How does a nanobody grip a surface that combines exposed charges, glycine-rich loops and only small nonpolar patches? That is the problem posed by this site on a bacterial YkgJ family cysteine cluster protein, where any polar group that gets covered needs a partner to replace the water it loses.

Target: MPPPRPPTDAPSESPPREWFDEPDRDTGETGLRFGCTLCGNCCSGPPGYVLFTEAEGRAIAGRLGITEAEFLERFTEDTHHGRSIIDIDTGRGYDCVFLDRTTMPGKAVCSIYEDRPEQCRTWPFWNKLLRSRDDWVRAKATCPGLDQGRHYTPVEIRVIRSGGTPDD

Starting nanobody: QVQLVESGGGLVQAGGSLRLSCAASGSVSYIFTMGWYRQAPGKQRELVAAIRFDDTINYADSVKGRFTLSRDNAKNTVYLQMNSLKPEDTAVYYCNVDSRREYWGQGTQVTVSS

In silico complex, binder last:
Amino acid sequence: MPPPRPPTDAPSESPPREWFDEPDRDTGETGLRFGCTLCGNCCSGPPGYVLFTEAEGRAIAGRLGITEAEFLERFTEDTHHGRSIIDIDTGRGYDCVFLDRTTMPGKAVCSIYEDRPEQCRTWPFWNKLLRSRDDWVRAKATCPGLDQGRHYTPVEIRVIRSGGTPDD
Amino acid sequence: QVQLVESGGGLVQAGGSLRLSCAASGSVSYIFTMGWYRQAPGKQRELVAAIRFDDTINYADSVKGRFTLSRDNAKNTVYLQMNSLKPEDTAVYYCNVDSRREYWGQGTQVTVSS
């Protein structure tokens, strides 16, 4: 019969304090702000993978007015990470095939915005960006919408980070 | 590995100008962003300006129109031209390079007297 574990000193149910749980020293707000500026930068860069579920693929195909088979053939490829939306080589980097730099002058928008895969919907509240304040601040080199726009509470941020939406 | 050499800081009167330089050396074959961040006493580090591989430049709102970031790709060097300096610009300025890893400079002090 193994010996009993010693009791913990305090309840572990208290929310863990992460850096964005603390009031910002400059603004006094907890949580973070974000609003998309339609810069397109998160949809461009080195080659990457945008994975999607079958349901997401059907929704995208529906938006495009094509069959699922046609969507898979024209806009996706198999990779060692799974089936991914394709990139377009721009000569200096890669753009997601759905990044539209022409319709809105001075802006770059996702042509399937409302049917984006969950991976794209959760930006910027990814584990990598939320790991530290410095990681969040460095992401502003790519995303000028950080620290602007809508306020997200720490609870909302954690829900989005785990793959949900704020209303889940 | 990458090393960053920063220069150009110092003391200047309000309204004056300074030009910061950051040269990346070593194995720097694939740089995604280069730029400048700053931290004032008692404040948190903030973005000043960064340039992406595609020449897109993102500036903090507080410096737009006053600061200009440029890059010399042949030298893997970025320059920050800081005009119309204000006392609020007083901070340590850090160069940052995002490649396969992140690299930080040691920081250079900029002090703007009123």

All structures and outcomes here are computed, and no experiment backs them. Residues are numbered sequentially along each chain, not by an antibody scheme. Each mutant is built on the best design so far and compared with it.

Problem: In which direction does F53Q, in CDR2, move predicted binding?

Solution: Sharply downward, so Phe53 stays. Its ring rests against the target's Gly45, Arg92 and Gly93, whereas the mutant has no reliable pose. Glycines leave backbone exposed for a flat ring to lie on, and a flexible, polar glutamine probably covers it poorly.

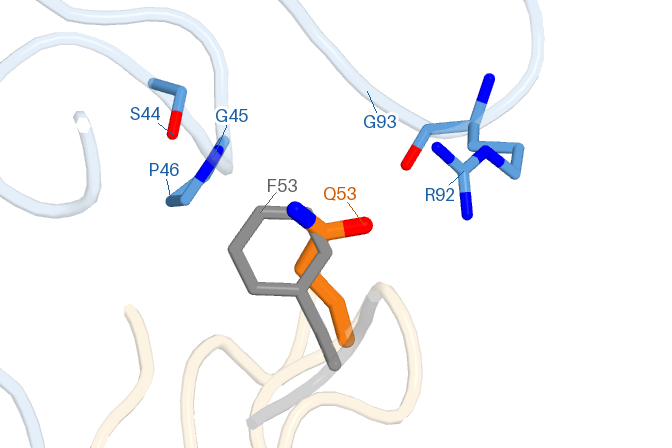
F53Q, with the old side chain in gray, the new one in orange and target residues, including Gly45, Arg92 and Gly93, in blue. These views use one predicted model apiece and draw its polar contacts as dashes; some don't hold up in repeat predictions, and the text doesn't count them.

Problem: Could R52I, also in CDR2, boost affinity?

Solution: No, predicted binding falls steeply, and Arg52 stays. The arginine lies against the target's Asn41 and hydrogen-bonds to Ser44 and Thr142. With isoleucine, no dependable complex emerges. A short, branched side chain may be unable to span this polar patch.

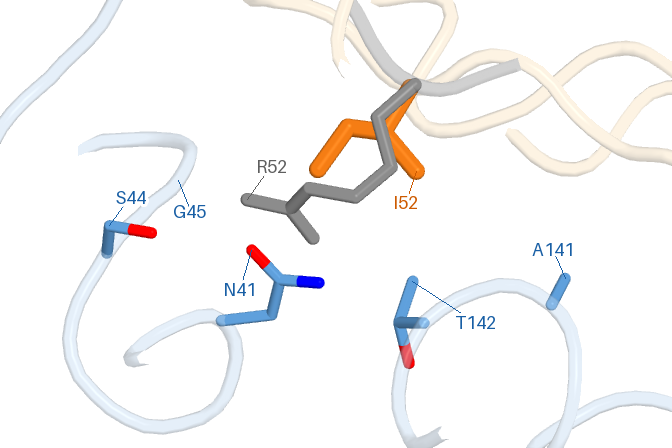
R52I with target Asn41, Ser44 and Thr142.

Problem: Suppose someone swaps in N96E+E102R, both in CDR3. Is that an upgrade?

Solution: No, it is a large predicted downgrade, and both are dropped. Binder Asn96 only grazes the target's Arg138, but Glu102 forms a salt bridge with it, despite the nearby target Asp135. The mutant finds no convincing pose. Putting a positive charge beside Arg138 is a plausible cause, though the substitutions are not tested separately.

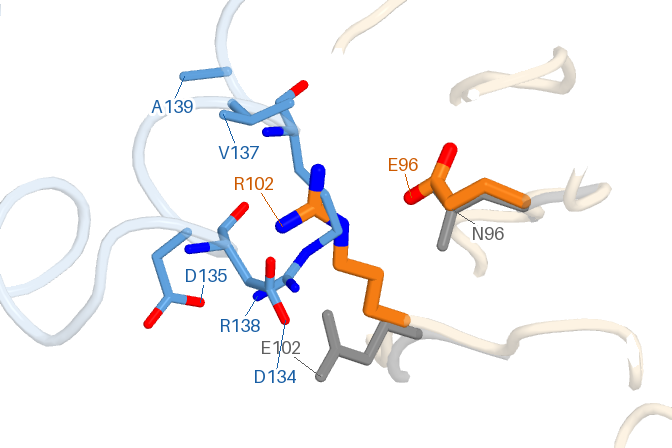
N96E+E102R laid onto the earlier design's pose, with target Asp135 and Arg138.

Problem: Tighter or looser binding after D54T in CDR2?

Solution: Tighter, by prediction, and Thr54 is carried forward. Asp54 hydrogen-bonds through its backbone to the target's Arg92, while threonine merely brushes the target's Arg92 and Arg101. The benefit may be indirect: binder Tyr30 now hydrogen-bonds to Asp89 and packs against Arg92 and Tyr94. Meanwhile, binder Thr33 loses target Ala141, and binder Gln44 loses Asp24 and Arg25.

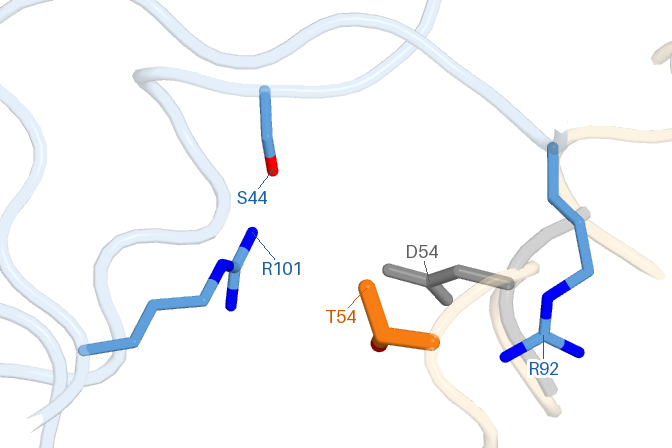
D54T with target Ser44, Arg92 and Arg101.

Problem: Which way does binding go with Y30R+T54Y, in CDR1 and CDR2?

Solution: Far downward in the model, so neither is kept. Tyr30 bonds to the target's Asp89 and lies across Gly91, Arg92 and Tyr94, whereas Thr54 hardly meets the target. The mutant cannot be placed with confidence. Arginine at 30 may be repelled by Arg92, or tyrosine at 54 may be too bulky.

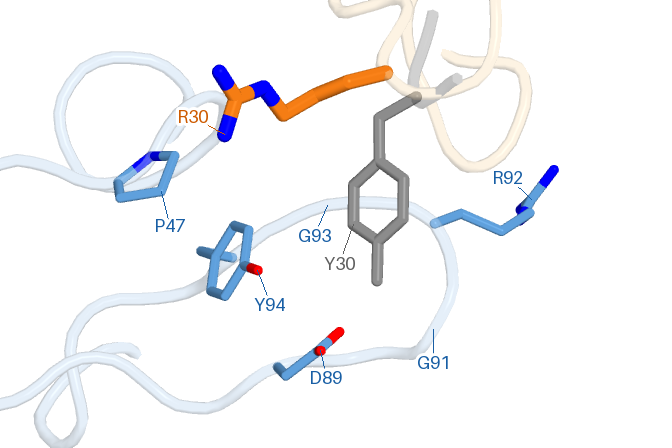
Y30R+T54Y laid onto the earlier design's pose, showing position 30 with target Asp89, Arg92 and Tyr94.

Problem: Might D98G in CDR3 raise affinity?

Solution: No, it is expected to lower it greatly, and Asp98 remains. The aspartate only skims the target's Pro46, yet with glycine no trustworthy pose is found. So faint a contact does not explain the loss. Glycine may leave CDR3 too flexible.

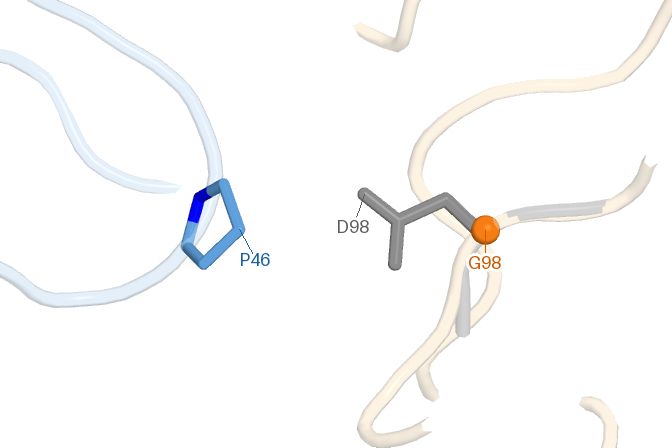
D98G laid onto the earlier design's pose, with target Pro46.

Problem: Would R101S, in the nanobody's CDR3, be an upgrade?

Solution: Yes, a predicted upgrade, and Ser101 is adopted. Neither residue holds a steady contact with the target, and the only gain is that binder Gln44 again leans on Arg25. Shedding a positive charge may help against an arginine-rich site, but the contacts do not establish a reason.

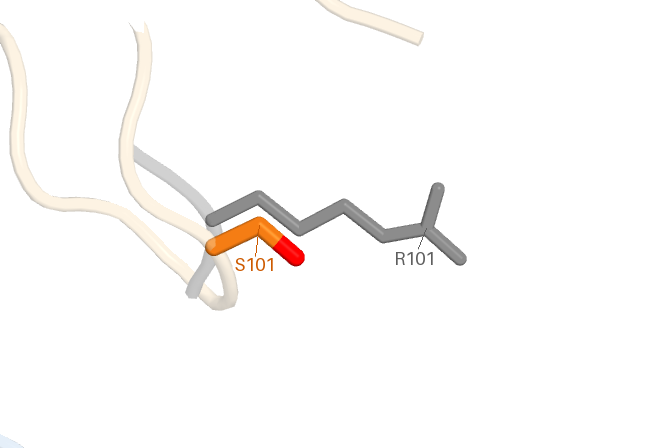
R101S, with no target residue close enough to be drawn.

Problem: Does D98Y in CDR3 make binding tighter or looser?

Solution: Much looser, as modelled, so Asp98 stays again. Tyrosine packs against the target's Pro46, which aspartate scarcely reaches, so added contact is no guarantee of improvement. Since glycine also fares badly, the loop may need a small polar side chain here to hold its shape.

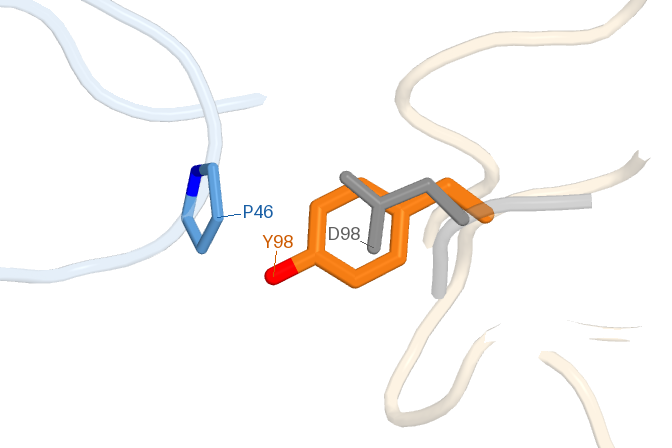
D98Y with target Pro46.

Problem: In which direction does I31L in CDR1 shift binding?

Solution: Predicted binding stays about level, and Ile31 is retained. Its glancing contact with the target's Arg92 disappears with leucine. Binder Leu47 picks up Ala141, while Tyr30 lets go of Gly91. This peripheral position seems indifferent to the choice between these isomers.

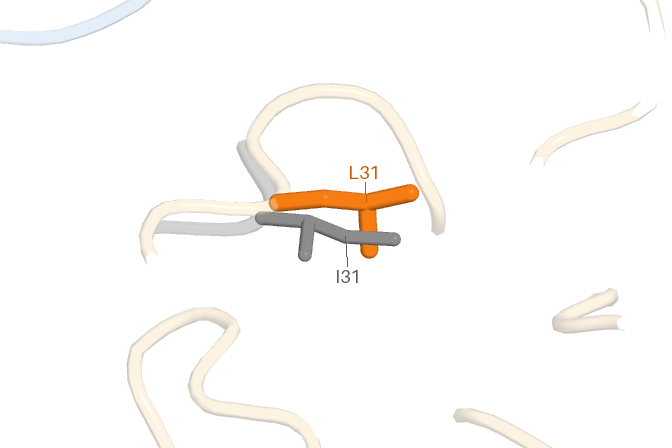
I31L, with no target residue near enough to be drawn.

Problem: Could T54G+D55G in CDR2 strengthen binding?

Solution: No, predicted binding weakens, and the pair is discarded. Position 54 stays marginal, but Gly55 forfeits the salt bridge from Asp55 to the target's Arg92. Binder Tyr30 also loses Asp89, Gly91 and Arg92. New contacts from binder Tyr30 to Pro47, Arg52 to the Asn41 backbone and Phe53 to Pro46 apparently fail to compensate. Lost charge and a floppier loop could both contribute.

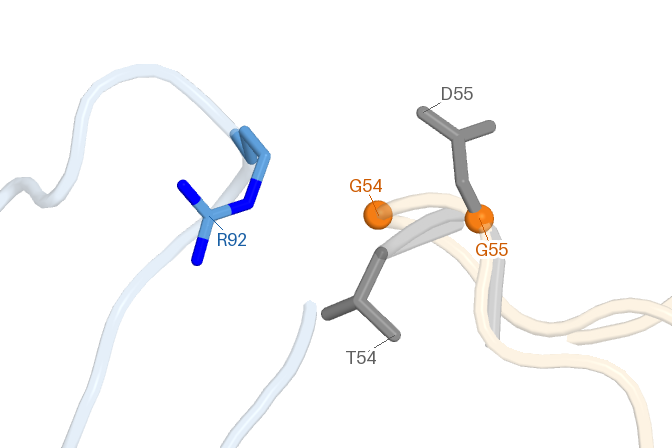
T54G+D55G with target Arg92, the old binder laid onto the new pose.

Problem: Suppose Y30N goes into CDR1. Is that an upgrade?

Solution: No, a predicted downgrade, so Tyr30 stays. Tyrosine hydrogen-bonds to the target's Asp89 and covers Gly91, Arg92 and Tyr94, while asparagine keeps no lasting contact. Its amide can donate hydrogen bonds, but it probably lacks the ring's reach and surface.

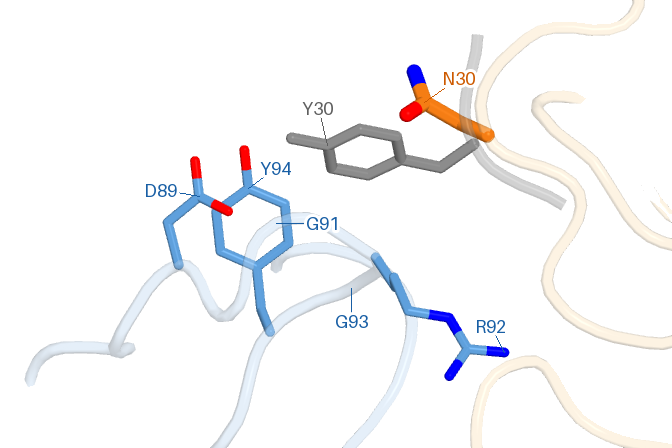
Y30N with target Asp89, Gly91, Arg92 and Tyr94.

Problem: Tighter or looser after S99E in CDR3?

Solution: Tighter in the prediction, and Glu99 is carried forward. Serine has no steady contact, but glutamate reaches the target's helix, packing against Arg138 and Ala139 and hydrogen-bonding to Thr142, backbone included. An acid plausibly suits the positive C-terminal end of a helix. Binder Arg45 gains a salt bridge to Asp134, Leu47 meets Ala141, and Arg52 bonds to the Asn41 backbone, although Tyr30 gives up its bond to Asp89 and its packing on Gly91 and Arg92.

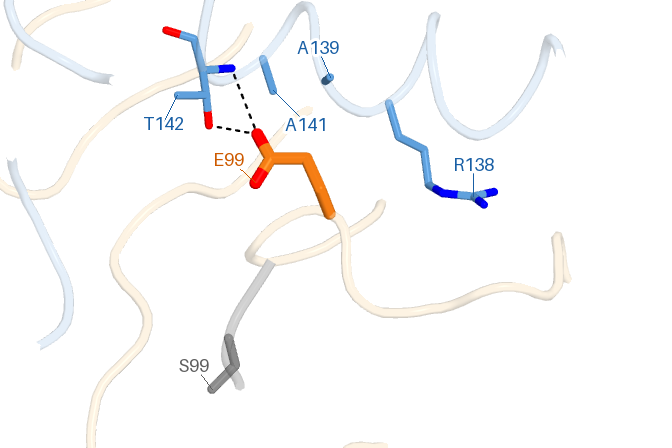
S99E with target Arg138, Ala139 and Thr142, the old binder laid onto the new pose.

Problem: Which way does D55S in CDR2 take binding?

Solution: Downward, by prediction, so Asp55 is kept. Its salt bridge with the target's Arg92 vanishes, and serine makes no steady contact in return. With no other substitution involved, this supports the inference that the negative charge matters here.

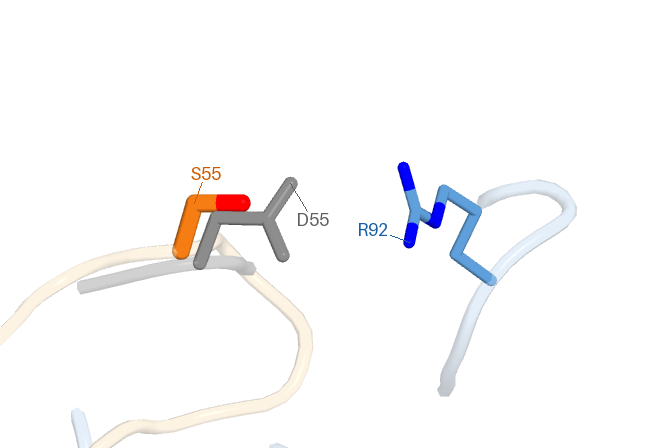
D55S with target Arg92.

Problem: Could R52K in CDR2 improve affinity?

Solution: No, expected affinity drops a long way, and Arg52 remains. Lysine still lies against the target's Asn41 and bonds to Thr142, but loses arginine's hydrogen bonds to Ser44 and the Asn41 backbone. Binder Trp104 also slips off Asp134. Positive charge alone seems insufficient, and arginine's broad, flat tip may be what counts.

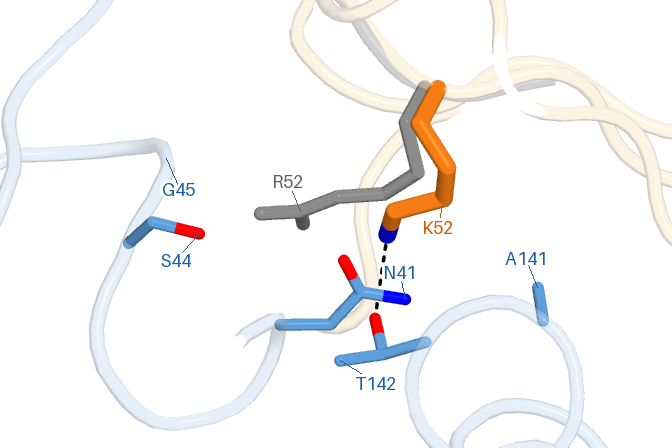
R52K with target Asn41, Ser44 and Thr142.

Problem: Would R52Q+S101I, in CDR2 and CDR3, be an upgrade?

Solution: No, a large computed downgrade, and neither is kept. Arg52 bonds to the target's Asn41 and Ser44, and the backbone of binder Ser101 by now bonds to Arg138. The mutant has no credible pose. Glutamine may cover too little, or isoleucine may distort CDR3, and the effects cannot be separated.

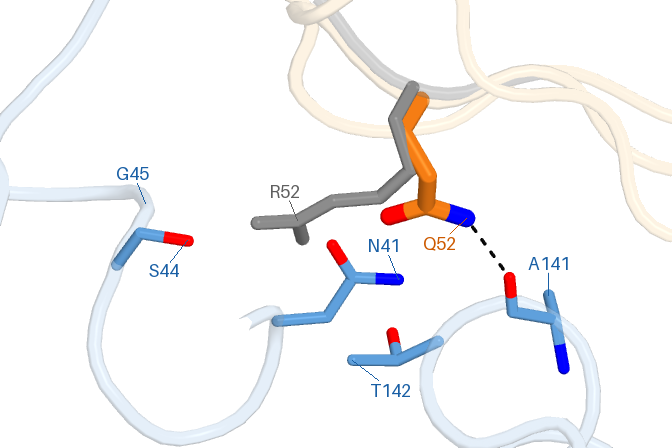
R52Q+S101I, showing position 52 with target Asn41, Ser44 and Thr142.

Problem: Tighter or looser with F32Y+N58Y, in CDR1 and CDR2?

Solution: Far looser, according to the prediction, so both are dropped. Phe32 sits on the target's Gly45 and Pro46, and Asn58 on Pro144, while the mutant settles into no clear pose. A buried hydroxyl at 32 or excess bulk at 58 could be responsible.

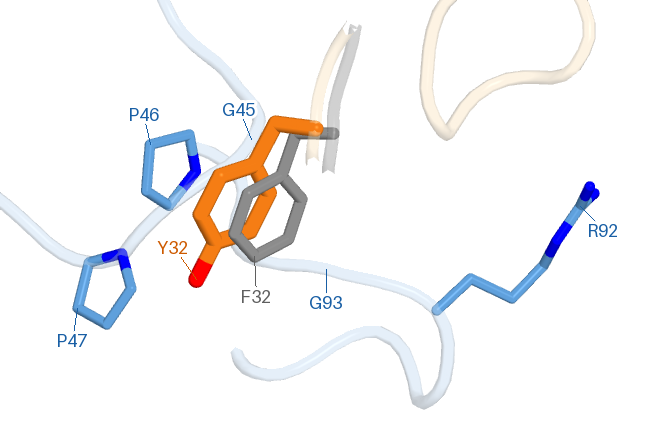
F32Y+N58Y laid onto the earlier design's pose, showing position 32 with target Gly45 and Pro46.

Problem: In which direction do R52F+D98N, in CDR2 and CDR3, move binding?

Solution: Upward in the model, and both are adopted. Phe52 trades arginine's hydrogen bonds for packing against the target's Asn41 and Ser44. Position 98 has no steady contact before or after. Binder Tyr30 regains Asp89 and Gly91, while Leu47 loses Ala141 and Trp104 loses Asp134. Phenylalanine may supply the flat face that isoleucine and lysine lack, and asparagine preserves aspartate's shape, but neither can be credited alone.

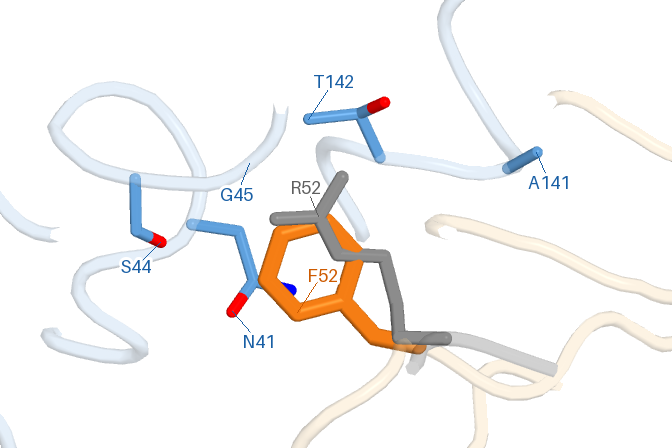
R52F+D98N, showing position 52 with target Asn41, Ser44 and Thr142.

The best design overall carries R52F+D54T+D98N+S99E+R101S. Its interface is modelled with confidence, and its predicted binding is far better than that of the starting nanobody.

Final nanobody: QVQLVESGGGLVQAGGSLRLSCAASGSVSYIFTMGWYRQAPGKQRELVAAIFFTDTINYADSVKGRFTLSRDNAKNTVYLQMNSLKPEDTAVYYCNVNERSEYWGQGTQVTVSS

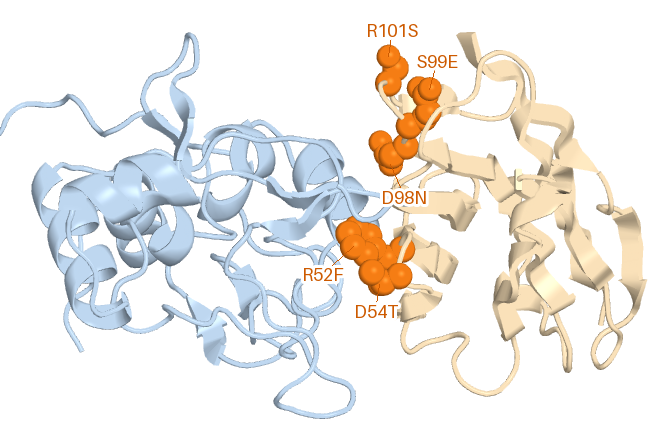
The final complex, with the target in pale blue, the binder in pale orange and the side chains that differ from the start as orange spheres.

What, then, does this target want from a binder? The predictions favor aromatic rings over its loops: Tyr30 across the stretch from Asp89 to Tyr94, Phe32 on Gly45 and Pro46, and Phe53 between Gly45 and Arg92. Position 52 appears to need a large, flat-ended side chain beside Asn41 and Ser44, either arginine or, in the company of Asn98, phenylalanine.

They also favor complementary charges, with binder Asp55 facing Arg92, Glu102 facing Arg138 and Arg45 facing Asp134. The binder's framework residues Tyr37, Gln44, Leu47 and Trp104 line the target's helix from Arg133 to Lys140, though none is varied here. Thr54, Glu99 and Ser101 each improve predicted binding without being among the final design's main contacts, so they may work by positioning the loops.

The predictions argue against small polar replacements for the rings at 30 and 53, removing the acid at 55, isoleucine or lysine at 52, and glycine or tyrosine at 98. Reversing the charge at 102 and enlarging 32, 54 or 58 also look risky, although those changes appear only in paired substitutions.